The surface this binder covers spans several helices and loops of a glutathione S-transferase D7-like protein from thrips (Thripinae). It mixes methionines and aromatic rings with charged side chains and exposed backbone.

Target sequence: MAPIVYVDCMSPCSQSVALLQRAVPGLEAVTLTNVKLADGDCMKPEFVKKFPMHAVPALEDDGFYLWESHAICPYLMAAYAKDDKLYPKNDHKKRAKVDQWLHFSNSILYVRLRDMSEPIWRQQTKTVPDAKKERVAAALTDMETMMGNNKWLCGDEMTLADICAVCEVNASTALFGDISQFKVVTAWVERCRAAMAGFDDIVTKGNEGYKAALKFMMSS

Starting design, a three-helix minibinder of 68 residues: MDFREDFREKTDDTDDAEDLDDYLEFIKNLRKAYLEVRKKGDEPDPDDPDAVEVAALFDSFVRAMMGS

Predicted structure:
């Protein structure tokens, strides 16, 4: 059975899976299926039984169920990738650096982005406090410090870390706003856009929808 | 509430997630429906089947946007 990843094209977490699929030979075996939000797909009993978090991206692979984009992407590399360039299986130190960035991306950067957006999505508020924007700015500053003069997050070569983090950094512009003050991060985003197949179709287009959806949620 | 049927009528089966305007119209209608059943910031009425359905659909939408 072909693996299925359930996605929503406006969600930055889902964009990471779609971007990885375009980048890695062998991942064309994966089927990306958009959830039908009008049908309540994420709340259907069959979906909830498989995915108790009710969230996307969500992977189904012949009776194996997995959620979390930062777990799904490594799984797809291990199970389906024809080369391991983005996530080297036999270079323990490089693999550890990729994992470190995946943890930063998920537990620091995206947590702070979600802290801004969740009250808006849930219609609890229509504004973002300056303190929350300052926490995102601190994370972006930390990214610049950790990158130093590196071309990519882990050094001279693109890895899975770049695929996952760039979708989140791009999504930050929806509520944080203009990130051009972060010169190292901005140059890196442009480098990702130039190098990653389908970046505009997936990330740029998805972020347009993400921003527009948040604008509706913040309007009267 | 017919916002789900309206969304399906506007969405071409071959181009579902590609039509941004239709997707945004769905989001707009869903927000409106949710705010009606939530009333004054309270929880939707658990004894009203339509309110329960709208709340579940809204939660599904939020979870998809939040992702993980």

Every structure here is predicted, and every verdict on binding is computed from those structures rather than measured. Each step alters the parent, meaning the best design so far. Residues belong to the binder unless marked as the target's.

Q: Do tryptophan in place of Leu24 and tyrosine in place of Met65 damage predicted binding?

A: They do, severely, and the parent stays. Position 24, in helix 2, loses target Phe216. Tyr65, in helix 3, keeps target Met10 and Trp121 and adds target Ala213, but the binder shifts. The added bulk may be hard to accommodate, though this step cannot separate the two rings.

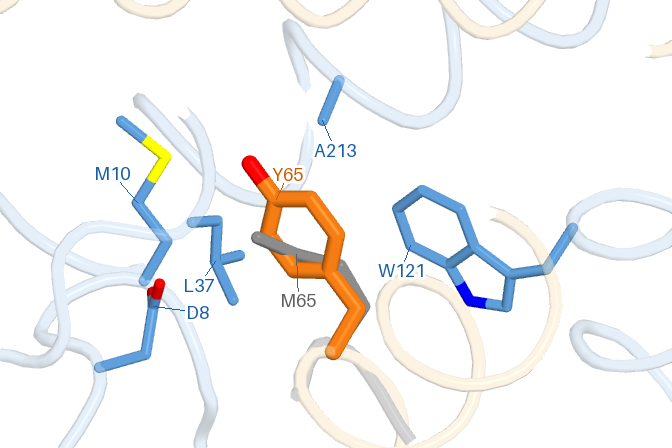
Tyrosine (orange) in place of Met65 (gray), with target Met10, Trp121 and Ala213 (blue). Dashes in these pictures mark polar contacts in a single prediction; some don't hold up in repeat predictions, and the text doesn't count them.

Q: Would proline in place of Arg63 improve on the parent?

A: No, it is a predicted setback. Proline rests against target His54 and Ala55 but loses arginine's hydrogen bond to the backbone of target Met53. The salt bridge from Asp59 to target Arg122 also goes. Lacking an amide hydrogen, proline may unsettle helix 3.

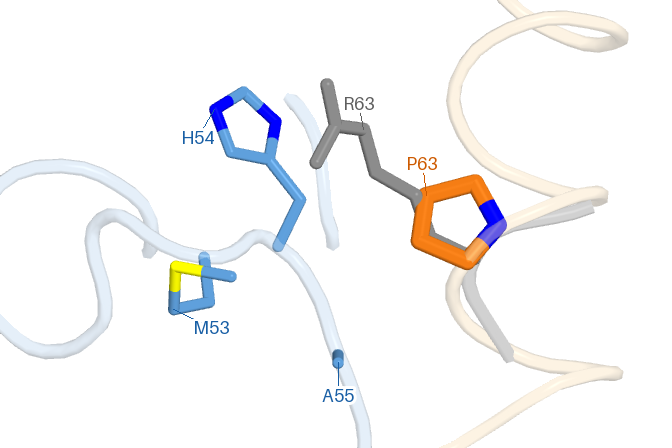
Proline in place of Arg63, with target Met53, His54 and Ala55.

Q: Is predicted binding gained or reduced with leucine in place of Arg38 and glutamine in place of Ser60?

A: Neither; it is about the same, so the parent stays. Position 38, in helix 2, gives up hydrogen bonds to the target backbone at Arg122 and Gln123. Position 60 trades its hydrogen bond to target Cys42 for packing against target Leu37 and Cys42. Those bonds seem dispensable or compensated.

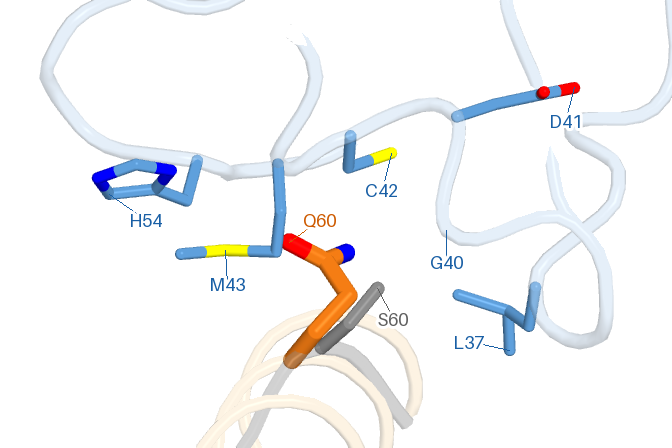
Glutamine in place of Ser60, with target Leu37, Cys42 and Met43.

Q: What is the call on lysine in place of Arg31: keep, cut or indifferent?

A: Indifferent; modelled binding is flat, and arginine stays. Lysine loses the hydrogen bond to target Gln123, yet still lies against target Gln123 and Met217 and bonds to nearby backbone. One long, positive side chain apparently stands in for another on helix 2.

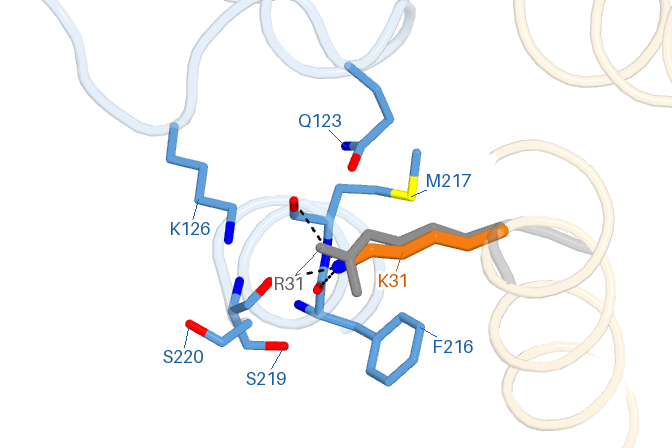
Lysine in place of Arg31, with target Gln123, Phe216 and Met217.

Q: With isoleucine in place of Arg4, lysine in place of Asp12 and alanine in place of Met66, is the binder better, worse or equivalent?

A: Better, by prediction, and this becomes the parent. In helix 1, Ile4 only grazes target Ala38, where arginine packed, and position 12 has no lasting contact either way. Ala66 gives up target Glu118 and Trp121, while its backbone now bonds to target Arg114 as well as Tyr110. A small side chain may let the end of helix 3 settle, but no substitution can take sole credit.

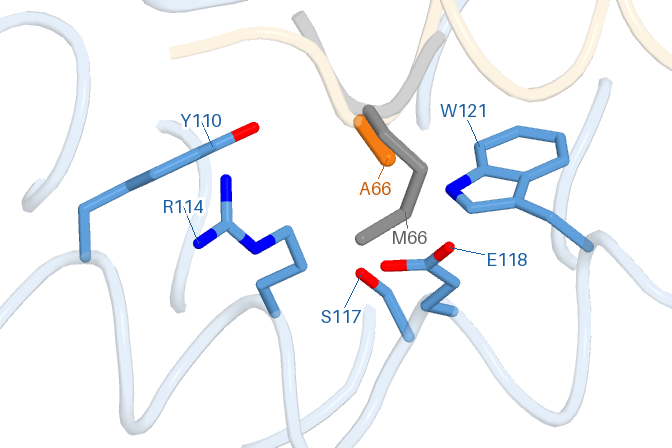
Alanine in place of Met66, with target Tyr110, Arg114 and Trp121.

Q: Does predicted binding suffer with histidine in place of Ala17, valine in place of Tyr23 and histidine in place of Arg38?

A: It doesn't; it holds steady, and the parent stays. Val23 loses tyrosine's hydrogen bond to target Asp8 and its contact with target Met10, but His17 picks up both from a loop, which may compensate. His38 lets go of the target.

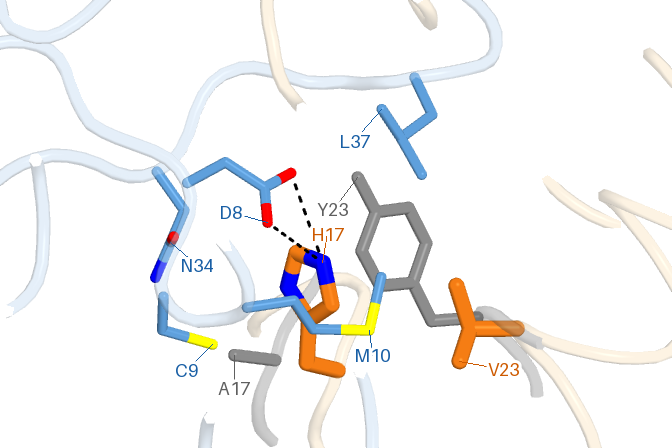
Histidine in place of Ala17 and valine in place of Tyr23, with target Asp8, Cys9 and Met10.

Q: Would a variant with isoleucine in place of Phe7, glutamine in place of Arg38 and asparagine in place of Val62 beat the parent?

A: No, the prediction is a setback. Position 7 loses target Ala38, and position 38 disengages, as it has before without evident cost. Asn62 bonds to the backbone of target Arg122 but sets a polar amide against target Trp121, which may prefer nonpolar valine.

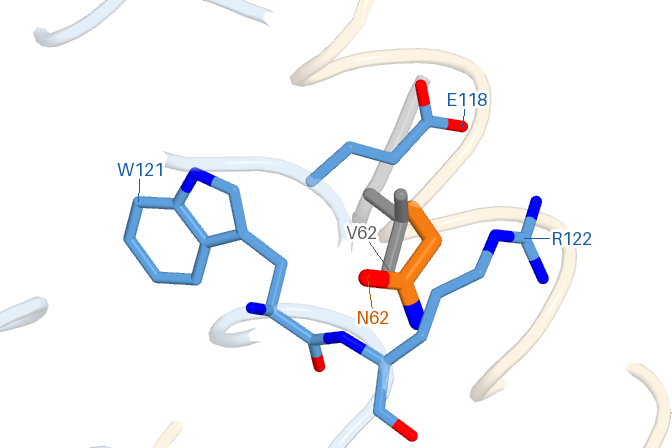
Asparagine in place of Val62, with target Trp121 and Arg122.

Q: Does modelled binding rise or fall with tryptophan in place of Leu24 and methionine in place of Glu53?

A: Neither, so the parent stays. Trp24 keeps leucine's contacts and adds target Gly209, while position 53 loses only a faint touch on target Met43. Tryptophan's acceptability here casts suspicion on Tyr65 in the first step, although the parents differ.

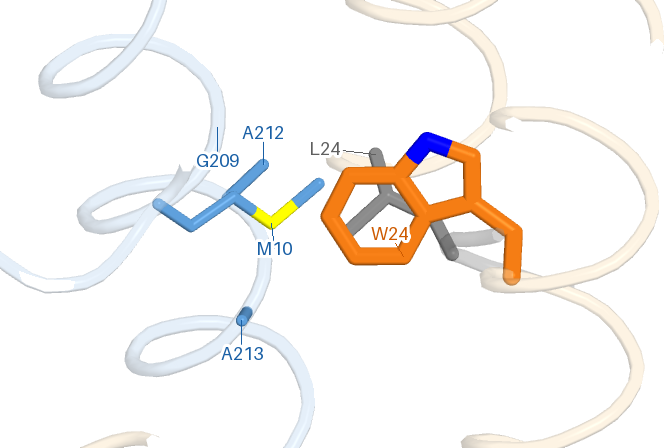
Tryptophan in place of Leu24, with target Met10, Gly209, Ala212 and Ala213.

Q: Keep, cut or indifferent: isoleucine in place of Ala64?

A: Keep; predicted binding improves, making this the parent. Position 64, in helix 3, loses a backbone hydrogen bond to target Ser11 but retains target Asp8 and reaches the target's Val35, Cys42 and Val56. The larger, branched side chain probably fills a hydrophobic hollow that alanine leaves open.

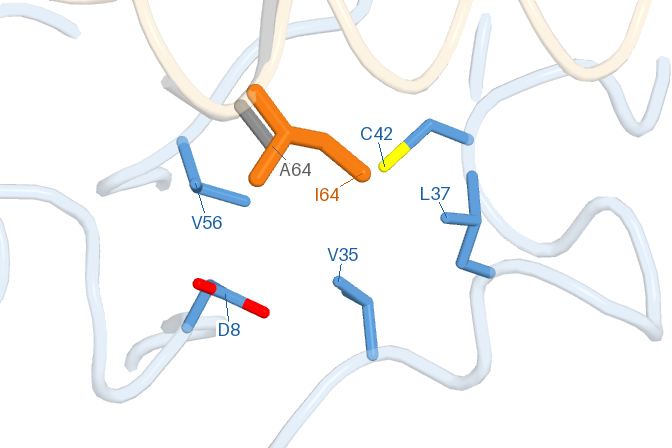
Isoleucine in place of Ala64, with target Asp8, Val35, Cys42 and Val56.

Q: Do tyrosine in place of Phe26 and tryptophan in place of Ala56 make a better, worse or equivalent binder?

A: A worse one, as modelled. Tyr26, in helix 2, adds a hydrogen bond to the backbone of target Leu37, and Trp56, in helix 3, adds contact with target His54. These gains do not explain the decline, though Phe7 and Arg8 losing target Ala38 may contribute.

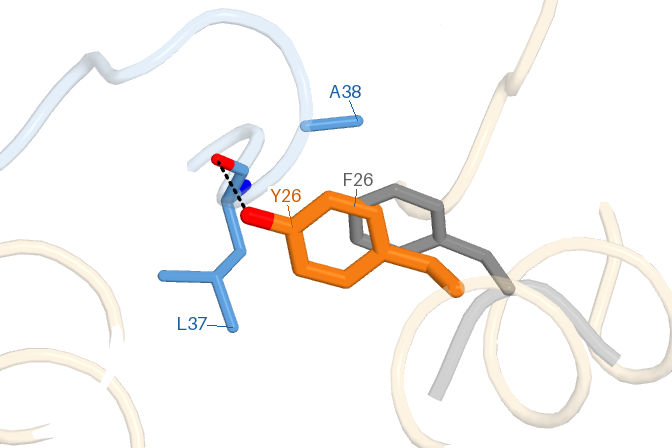
Tyrosine in place of Phe26, with target Leu37 and Ala38.

Q: Do proline in place of Glu18 and leucine in place of Lys28 harm predicted binding?

A: They don't; it improves, and both join the parent. Pro18 brushes target Cys9 and Asn34, while Leu28 meets target Phe216, as lysine did. Nearby in the loop, Asp15 gains a backbone pairing with target Asn34 and a salt bridge to target Lys36. Proline may steady the loop, and leucine may suit the aromatic ring, but their shares are unknown.

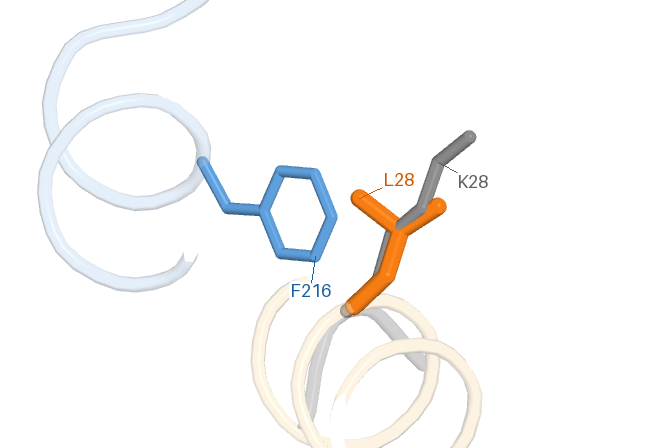
Leucine in place of Lys28, with target Phe216.

Q: Would proline in place of Arg8, lysine in place of Arg31 and lysine in place of Arg63 improve the parent?

A: No, they bring a computed setback. Pro8, in helix 1, forfeits the salt bridge to target Asp39 and the hydrogen bond to target Ala38, and loop contacts at Thr14 and Asp15 fall away. Both lysines keep much of their packing, and Lys31 was tolerated alone, so proline is the likeliest cause.

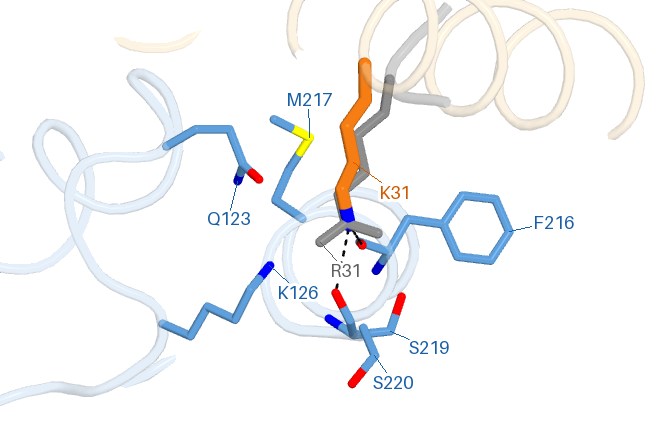
Lysine in place of Arg31, with target Gln123, Lys126 and Met217.

Q: Is expected binding gained or reduced with leucine in place of Arg31, isoleucine in place of Phe61 and asparagine in place of Met65?

A: Reduced, so the parent stays. Leu31 keeps its packing but loses arginine's hydrogen bonds. Ile61 touches the same residues as phenylalanine, while Asn65 loses target Met10 and Tyr110. Thinner hydrophobic cover around target Met10 and Trp121 is a plausible reason.

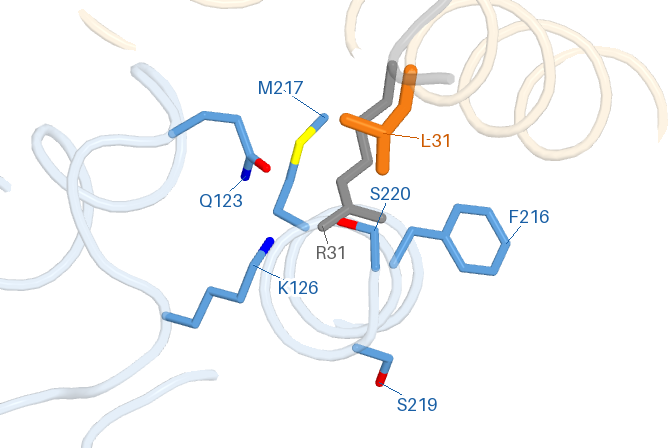
Leucine in place of Arg31, with target Gln123, Phe216 and Met217.

Q: What is the call on serine in place of Arg31 and methionine in place of Ala56: keep, cut or indifferent?

A: Indifferent; predicted binding is level, and the parent stays. Ser31 retains only target Met217, and Met56 meets target Met43, as alanine did. Arginine's elaborate hydrogen bonding seems to matter little, unless methionine offsets its loss.

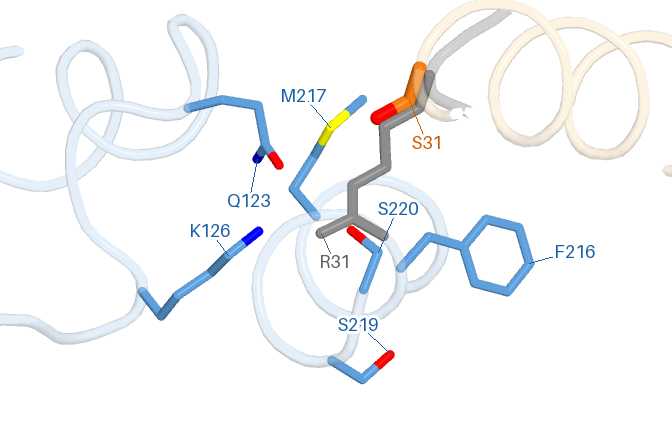
Serine in place of Arg31, with target Gln123, Met217 and Ser219.

Q: Consider isoleucine in place of Phe7, threonine in place of Asp16 and valine in place of Phe61: better binder, worse or equivalent?

A: Far worse, by prediction. Positions 7 and 16 only skim the target before and after. Val61 keeps target Leu37 but no longer reaches target Trp121 or Met217, and Ala66 loses its bond to target Arg114. The missing ring at 61 is the likeliest cause, though it is not tested alone.

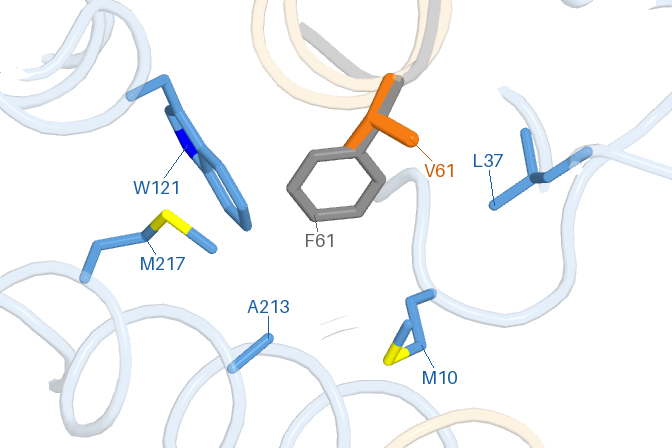
Valine in place of Phe61, with target Leu37, Trp121 and Met217.

The best design overall carries Ile4, Lys12, Pro18, Leu28, Ile64 and Ala66. It is predicted to bind far better than the start, with a confidently modelled interface.

Final sequence: MDFIEDFREKTKDTDDAPDLDDYLEFILNLRKAYLEVRKKGDEPDPDDPDAVEVAALFDSFVRIMAGS

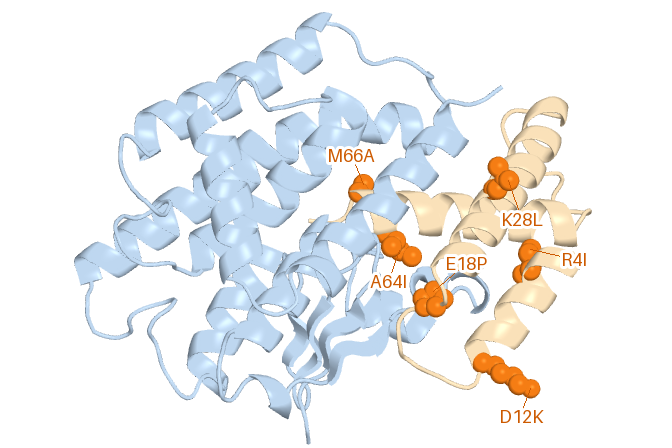
The final complex, with the target pale blue, the binder pale orange and side chains that differ from the start as orange spheres.

The predictions favor a hydrophobic face on helix 3. The clearest evidence is for isoleucine at 64, against target Cys42 and Val56. Grouped substitutions also suggest keeping aromatic Phe61, nonpolar Val62 and flexible Met65 around target Trp121, with a small residue at 66.

Elsewhere, they favor Arg8 paired with target Asp39, a proline-bearing loop with Asp15 beside target Lys36, and leucine against target Phe216. Positions 31 and 38 appear tolerant despite their hydrogen bonds. The predictions argue against proline at 63 and, less directly, against proline at 8, smaller side chains at 61, asparagine at 62 or 65, tyrosine at 65, and Tyr26 combined with Trp56.